# Shaping a minibinder's interface with a bacterial anti-sigma factor antagonist

The starting design was a 93-residue helical minibinder directed at a bacterial anti-sigma factor antagonist. All structures and binding effects described here were computed, and none has been tested experimentally.

Target sequence: MREFEINLEPLSPEVTLIHVAGWLDAHTFEYMEQTVNNLFAEGKSRLAIDLSQVEYISSAGAGVFIGSLATAHEKGGNIVLMNPTEPVKEVFDMLGLSQVFTFAQTKPAALTALKAAK

Starting binder sequence: RDERRREYAELLARFRDGDPDFRRVAREALRELAEALEEAERDRDDPNRPIYRKYLPVIRQYARALERGEPVDADYGYDIILAARRLLEAARQ

Structure prediction before any mutation:
């Protein structure tokens, strides 16, 4: 089982890629929310979130993303999700969140989706 | 915020304890959320109108199941209530 981690990678001056690993659950979602809110406070509202190393997400963890998306939109930006594992995607599907988010498989696709936003 | 988290936890605990009022409380919460989302969608300048349109059917489908007396998954209901509240809370800011 992988420990929970968050790492940031700038993709461009305007776009930040957030790498998340491990479990996103009731205990760890606060760290994810804080990371995103700190980026918003820095004026960075165009975010890609790499979920490829997320082994598990709770319903509470998935719910954080819709609020963050709404805030990104209010700031003129957007959030794109990248490469969720099958179990993680199923949680998003179950909650009706998959139709709300844009998913991308590569960094160039994520950049294109984030540049096309508002 | 802490008050809303406590309120949600109390709702879920009441369902786990077989609370006969759960369906009524959940129906009222979902009705209020649906109305708030519908009102928010009417604001032409709200950048989240597409999200409201996509998520409102999720809320409405569960609320109708409650209204018809159909069996429902309470954990799912709690989760979609929380998601809708987070959406409205963030959009209001």
């Amino acid at each position: 089982m992988r420990e929970f981690e968050i790492n940031l990678e700038p993709l461009s001056p305007e776009v930040t890629l957030i790498h998340v690993a491990g479990w996103l659950d009731a205990h760890t979602f606060e760290y994810m929310e804080q990371t995103v809110n700190n980026l918003f406070a820095e004026g960075k509202s165009r975010l890609a979130i790499d979920l490829s190393q997320v082994e598990y997400i709770s319903s509470a963890g998935a719910g954080v993303f819709i609020g963050s998306l709404a805030t990104a939109h209010e700031k003129g930006g957007n959030i794109v999700l990248m490469n969720p594992t099958e179990p993680v995607k199923e949680v998003f599907d179950m909650l009706g969140l998959s139709q709300v988010f844009t998913f991308a498989q590569t960094k160039p696709a994520a950049l294109t989706a984030l540049k096309a936003a508002k | 915020r802490d008050e809303r988290r406590r309120e949600y936890a109390e709702l879920l605990a009441r369902f786990r304890d077989g609370d006969p009022d759960f369906r009524r409380v959940a129906r009222e919460a979902l009705r209020e959320l649906a109305e708030a989302l519908e009102e928010a969608e009417r604001d032409r300048d709200d950048p989240n109108r597409p999200i409201y349109r996509k998520y409102l059917p999720v809320i409405r489908q569960y609320a109708r199941a409650l209204e018809r007396g159909e069996p429902v998954d309470a954990d799912y209901g709690y989760d979609i209530i929380l998601a809708a509240r987070r959406l409205l809370e963030a959009a209001r800011q």

The binder sat on the target mainly through its third and fourth helices and the loop before helix 3. That loop met target A70, H73 and E74. Binder I51, Y55, Y76 and L87 covered a hydrophobic surface that included target I66, L69, L95 and V100, while binder R5 and R86 formed salt bridges with target E30 and E33. Every substitution below was made in the binder, on the current lead.

## 1. R86K/A90F

Predicted affinity was far lower with R86K/A90F. Binder R86 had paired with target E33 and packed against V64, and binder A90 had rested on target G67. The variant had no reliable pose. Lysine keeps the charge but has less reach, and phenylalanine adds much bulk, so either could have contributed.

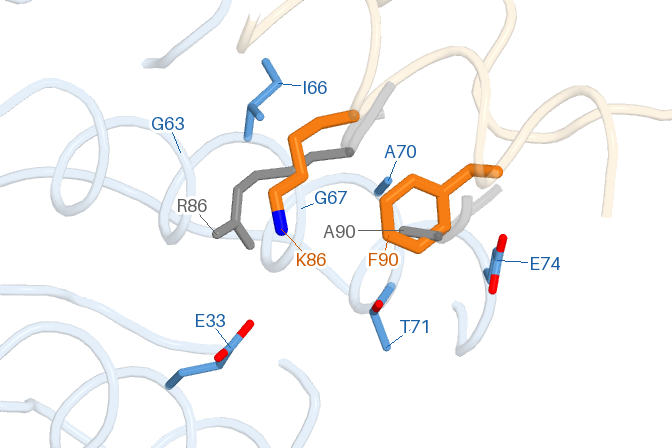
R86K and A90F near target E33, G67 and A70, with old side chains gray, new ones orange and target residues blue. In every panel, a dashed line is a polar contact in that particular model; only those that persist from model to model count as bonds in the text.

## 2. I51L/Y76I

The modelled interaction got stronger with I51L/Y76I, which became the current lead. In helix 3, L51 kept isoleucine's contacts with target I66, L69 and V100 and exchanged H73 for A70. In helix 4, I76 reached target M94 as well as L95, which the tyrosine had already touched.

Elsewhere, binder V58 gained contact with target G96, binder K54 lost a hydrogen bond to the target Q99 backbone, and binder A90 eased away from target G67. Both new aliphatic side chains plausibly suited their nonpolar surroundings, but neither can be credited alone.

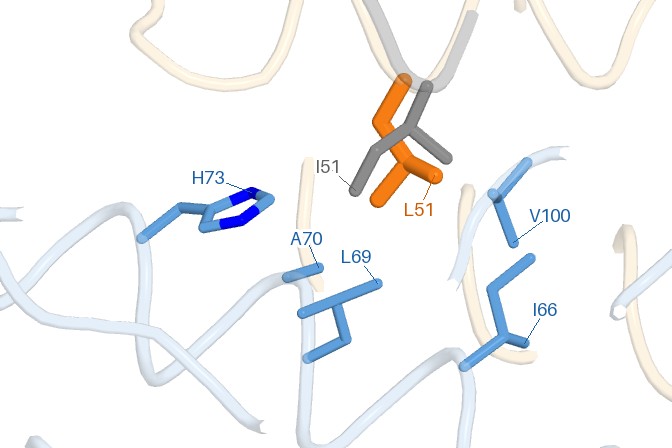
I51L among target I66, L69, A70, H73 and V100.

## 3. P47L

P47L was expected to reduce affinity. The loop proline had packed against target H73 and E74, whereas leucine kept only E74. Proline also restricts the backbone, so it may have helped hold the loop in place.

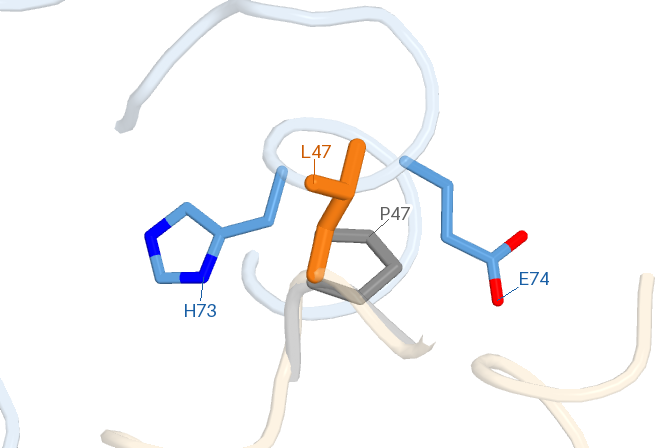
P47L beside target H73 and E74.

## 4. I80E/A90K

By the model, I80E/A90K was much less likely to bind. Binder I80 had only grazed target L95, and binder A90 lay at the edge of target A70 and E74. No dependable complex emerged. A charge beside a leucine could be costly, though the two substitutions were not separated.

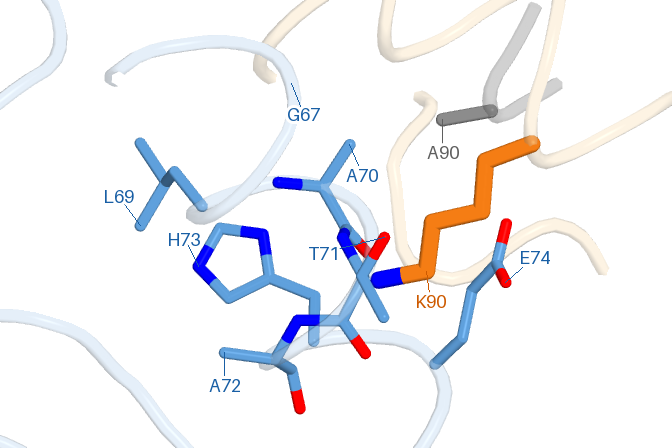
A90K laid onto the earlier design's pose, near target G67, A70, T71 and E74.

## 5. I80P/A83R

I80P/A83R lowered predicted affinity sharply. Binder I80 and A83 had made only faint contact, with target L95 and with target G63 and I66 respectively, and the variant's placement was uncertain. Proline could have disrupted helix 4, or arginine could have been too large for the space alanine occupied.

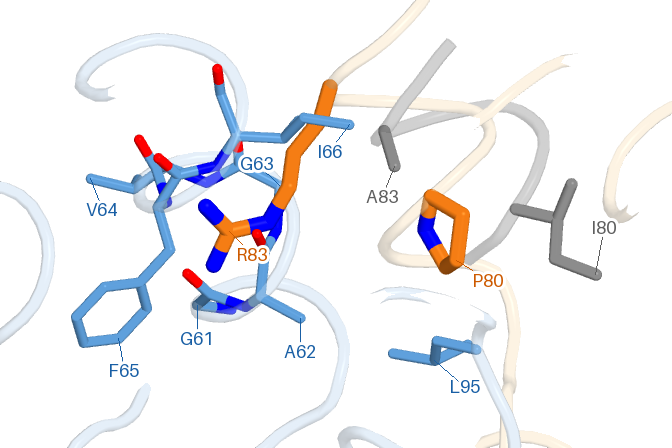
I80P and A83R laid onto the earlier design's pose, near target G63, I66 and L95.

## 6. L51F

With L51F, the modelled interaction became far weaker. Leucine had nestled among target I66, L69, A70 and V100, but phenylalanine gave no convincing pose. Hydrophobicity alone was apparently insufficient, perhaps because a rigid ring did not fit this pocket.

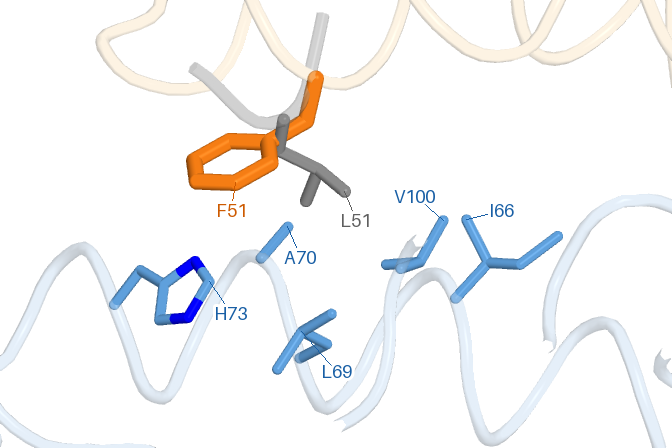
L51F among target I66, L69, A70, H73 and V100.

## 7. N48S

N48S was expected to reduce affinity greatly. The loop asparagine had packed against target A70 and H73 and hydrogen-bonded to both, through the backbone in the case of A70. The model could not place the variant with confidence. Serine is also polar, but was probably too short to reproduce those bonds.

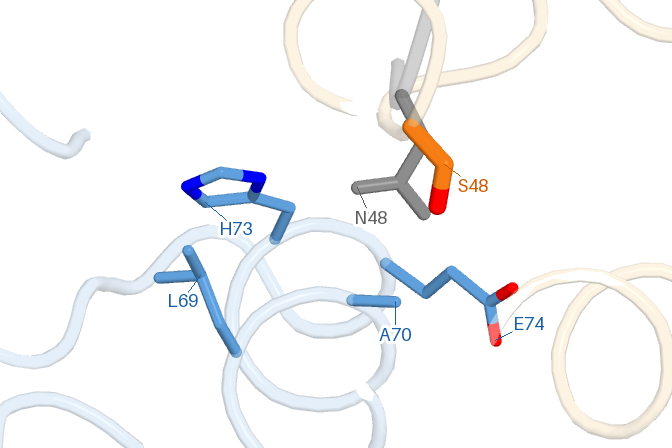
N48S laid onto the earlier design's pose, near target A70, H73 and E74.

## 8. I80Q/R86H

Predicted affinity fell steeply for I80Q/R86H. Binder I80 had brushed target L95, while binder R86 had bridged to target E33 and lain against G63. No trustworthy pose remained. Histidine is shorter than arginine and mostly neutral, and glutamine made a hydrophobic position polar, so the cause was ambiguous.

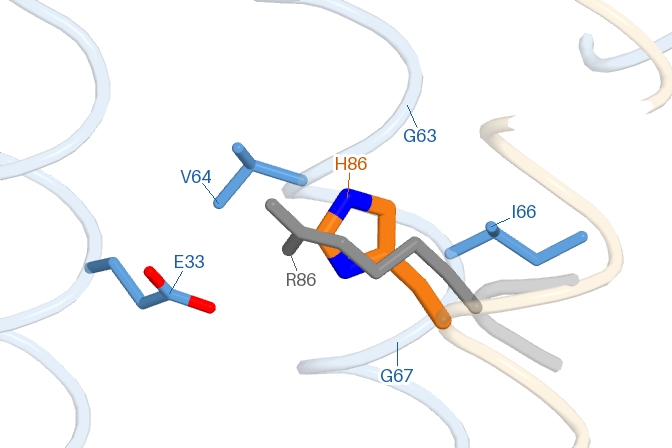
R86H near target E33, G63, V64 and G67.

## 9. L51F/A91L

The model made L51F/A91L far less likely to bind. It altered the leucine in the pocket formed by target I66, L69, A70 and V100, along with an alanine that scarcely reached target E74. The complex was poorly defined, as with L51F alone, so little could be learned about A91L.

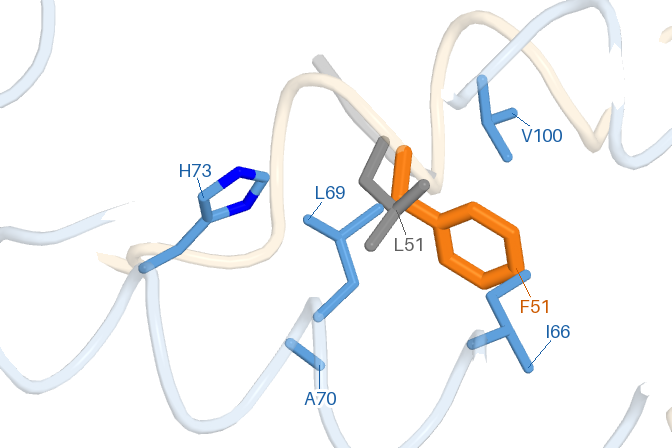
L51F laid onto the earlier design's pose, among target I66, L69, A70 and V100.

## 10. Y55Q

Y55Q made the modelled interaction much weaker. This helix 3 tyrosine had packed against target I66 and G96 and hydrogen-bonded to the L95 backbone. Glutamine yielded no reliable pose. It can form hydrogen bonds, but probably lacked the reach and broad packing surface of the ring.

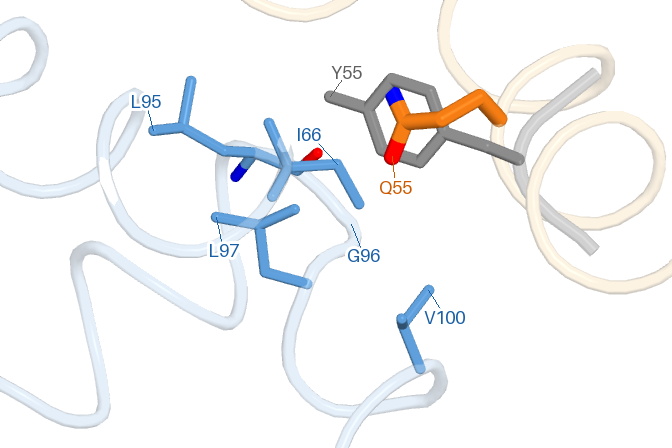
Y55Q near target I66, L95, G96 and V100.

## 11. A83L

Predicted affinity was lower for A83L. Where alanine had lightly touched target G63 and I66, leucine packed against target L95 and L97. Binder R86 also reached target I66, but binder L51 lost target I66 and V100 and shifted toward H73. The added bulk may have made local contacts at the expense of a more valuable fit in the pocket.

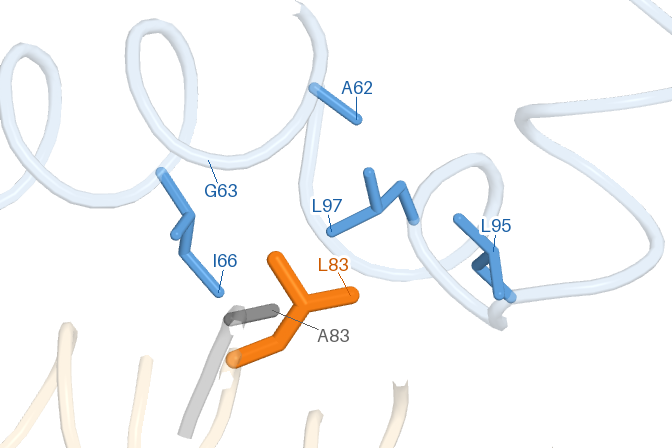
A83L near target G63, I66, L95 and L97.

## 12. P47E/A90V

P47E/A90V left predicted affinity about the same, and the current lead was kept. Binder E47 gave up proline's packing on target H73 and E74, only skimming H73 and K118. Binder V90 turned alanine's faint contact with target A70 and E74 into real packing. A loss and a gain may have cancelled.

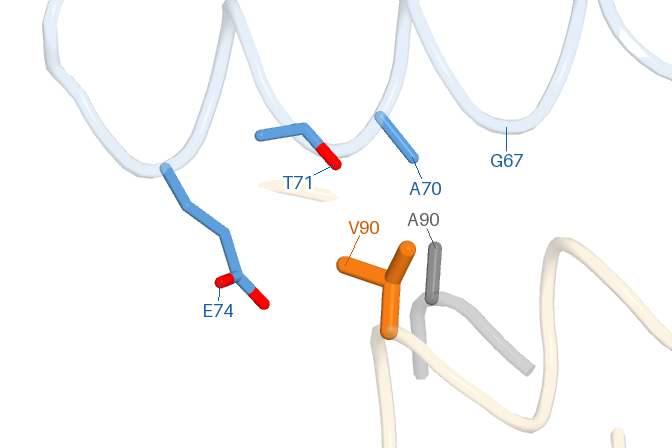
A90V beside target G67, A70, T71 and E74.

## 13. K54R/L82F

The modelled interaction was essentially unchanged by K54R/L82F, and neither substitution was retained. Binder R54 lay against target Q99, whereas lysine had lain against V100. Binder F82 reached target G63, where leucine had made no steady contact, but binder L51 lost target I66. The rearranged contacts brought no evident net benefit.

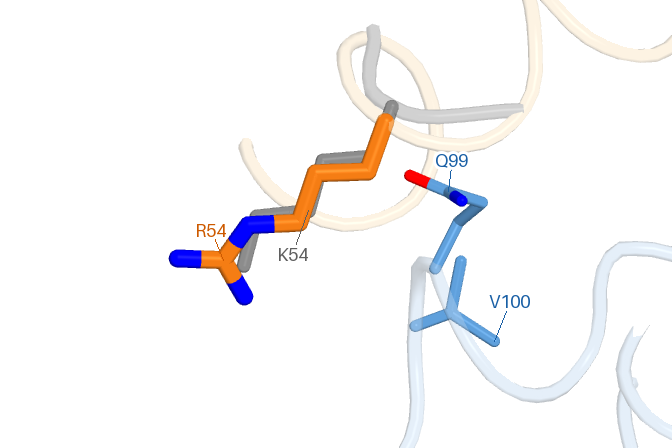
K54R beside target Q99 and V100.

## 14. N48Q

By the model, binding was much less likely with N48Q. Glutamine kept the amide that had hydrogen-bonded to target H73 and the A70 backbone, yet no credible pose was found. Together with N48S, this suggested that the site needed an amide at just asparagine's distance from the backbone.

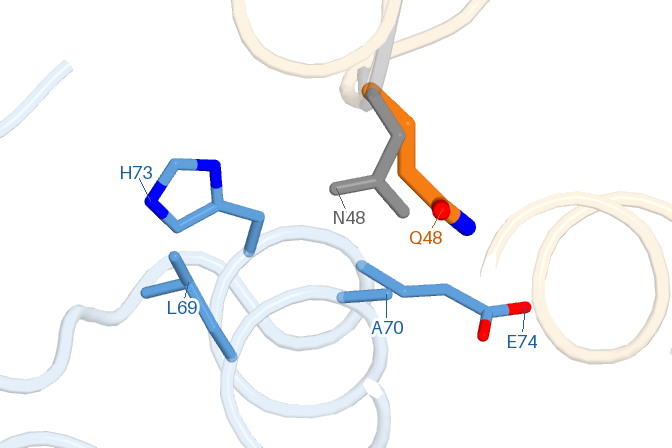
N48Q near target L69, A70, H73 and E74.

## 15. A90F

A90F was expected to enhance affinity and became the current lead. Alanine had hardly reached target A70 and E74, but the ring packed against both, and against G67 and T71 too. Binder L51 lost contact with target I66. The small G67 and A70 probably left a shallow surface on the target helix that a flat ring could cover.

The same substitution had appeared in design 1. That casts suspicion on R86K, although design 1 also lacked I51L/Y76I.

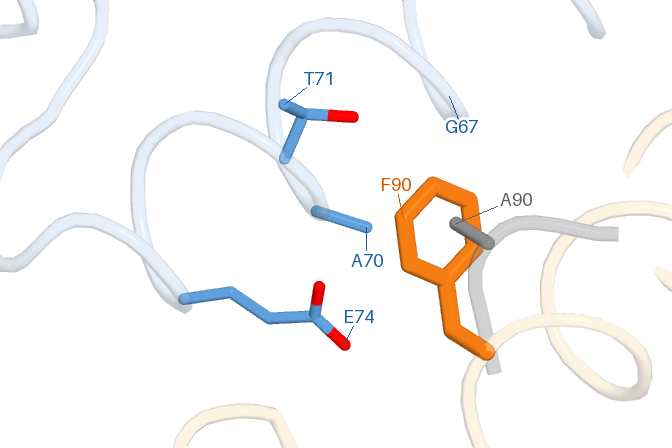
A90F beside target G67, A70, T71 and E74.

## 16. I80A

For I80A, predicted affinity was far lower, and the binder had no dependable placement. Isoleucine had made only marginal contact with target M94 and L95, too little to explain the result. It may instead have supported the binder's own packing or neighboring interface residues, which would also fit the earlier paired substitutions at this position.

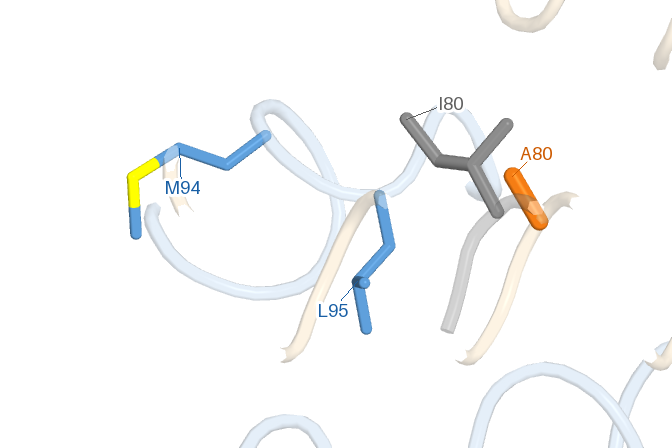
I80A laid onto the earlier design's pose, near target M94 and L95.

## 17. L51N

L51N greatly weakened the modelled interaction. Leucine had packed against target L69, A70 and V100, and asparagine produced no convincing complex. The two are similar in size, so the likely cost was burying a polar amide in a nonpolar pocket.

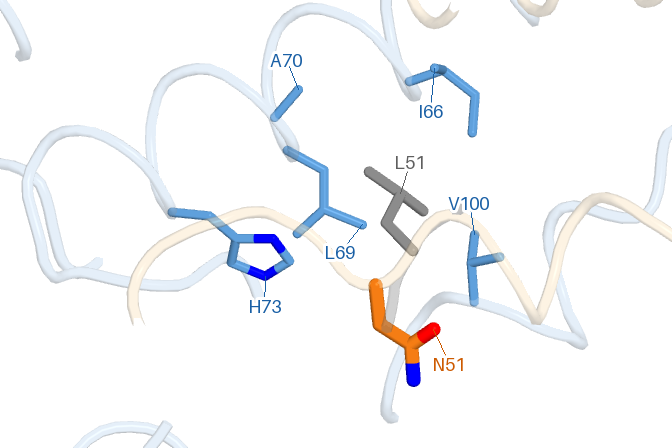
L51N among target I66, L69, A70 and V100.

## What the target wants from a binder

The best design overall was design 15, carrying I51L/Y76I/A90F. Its complex was modelled with confidence, and its predicted affinity was far higher than that of the start.

Final binder sequence: RDERRREYAELLARFRDGDPDFRRVAREALRELAEALEEAERDRDDPNRPLYRKYLPVIRQYARALERGEPVDADIGYDIILAARRLLEFARQ

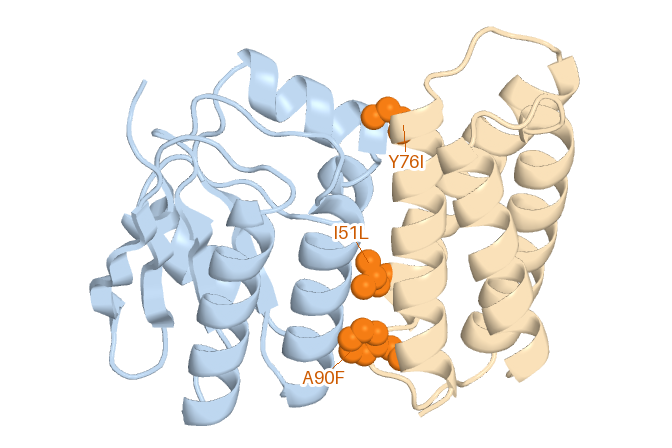
The final complex, with the target pale blue, the binder pale orange and side chains that differ from the start as orange spheres.

The predictions favor a closely fitted hydrophobic face. On the binder, this means a medium aliphatic residue at 51 against target L69, A70 and V100, tyrosine at 55 against target I66, G96 and the L95 backbone, and phenylalanine at 90 over target G67, A70, T71 and E74. Binder I76, against target M94 and L95, was favored together with L51.

In the binder loop, the predictions favor N48 for its hydrogen bonds to target A70 and H73, with P47 beside it. Binder D79 hydrogen-bonded to the backbone of target A60, G61 and A62, and binder L87 packed against target I66, but neither was varied. Arginine remains the safer choice at binder position 86, though it was never changed alone and ended up against target G67 without its salt bridge.

The predictions argue against an aromatic or polar residue at binder position 51, a shorter or longer side chain at 48, loss of the ring at 55, added bulk at 83, and replacing I80, however slight its contact with the target.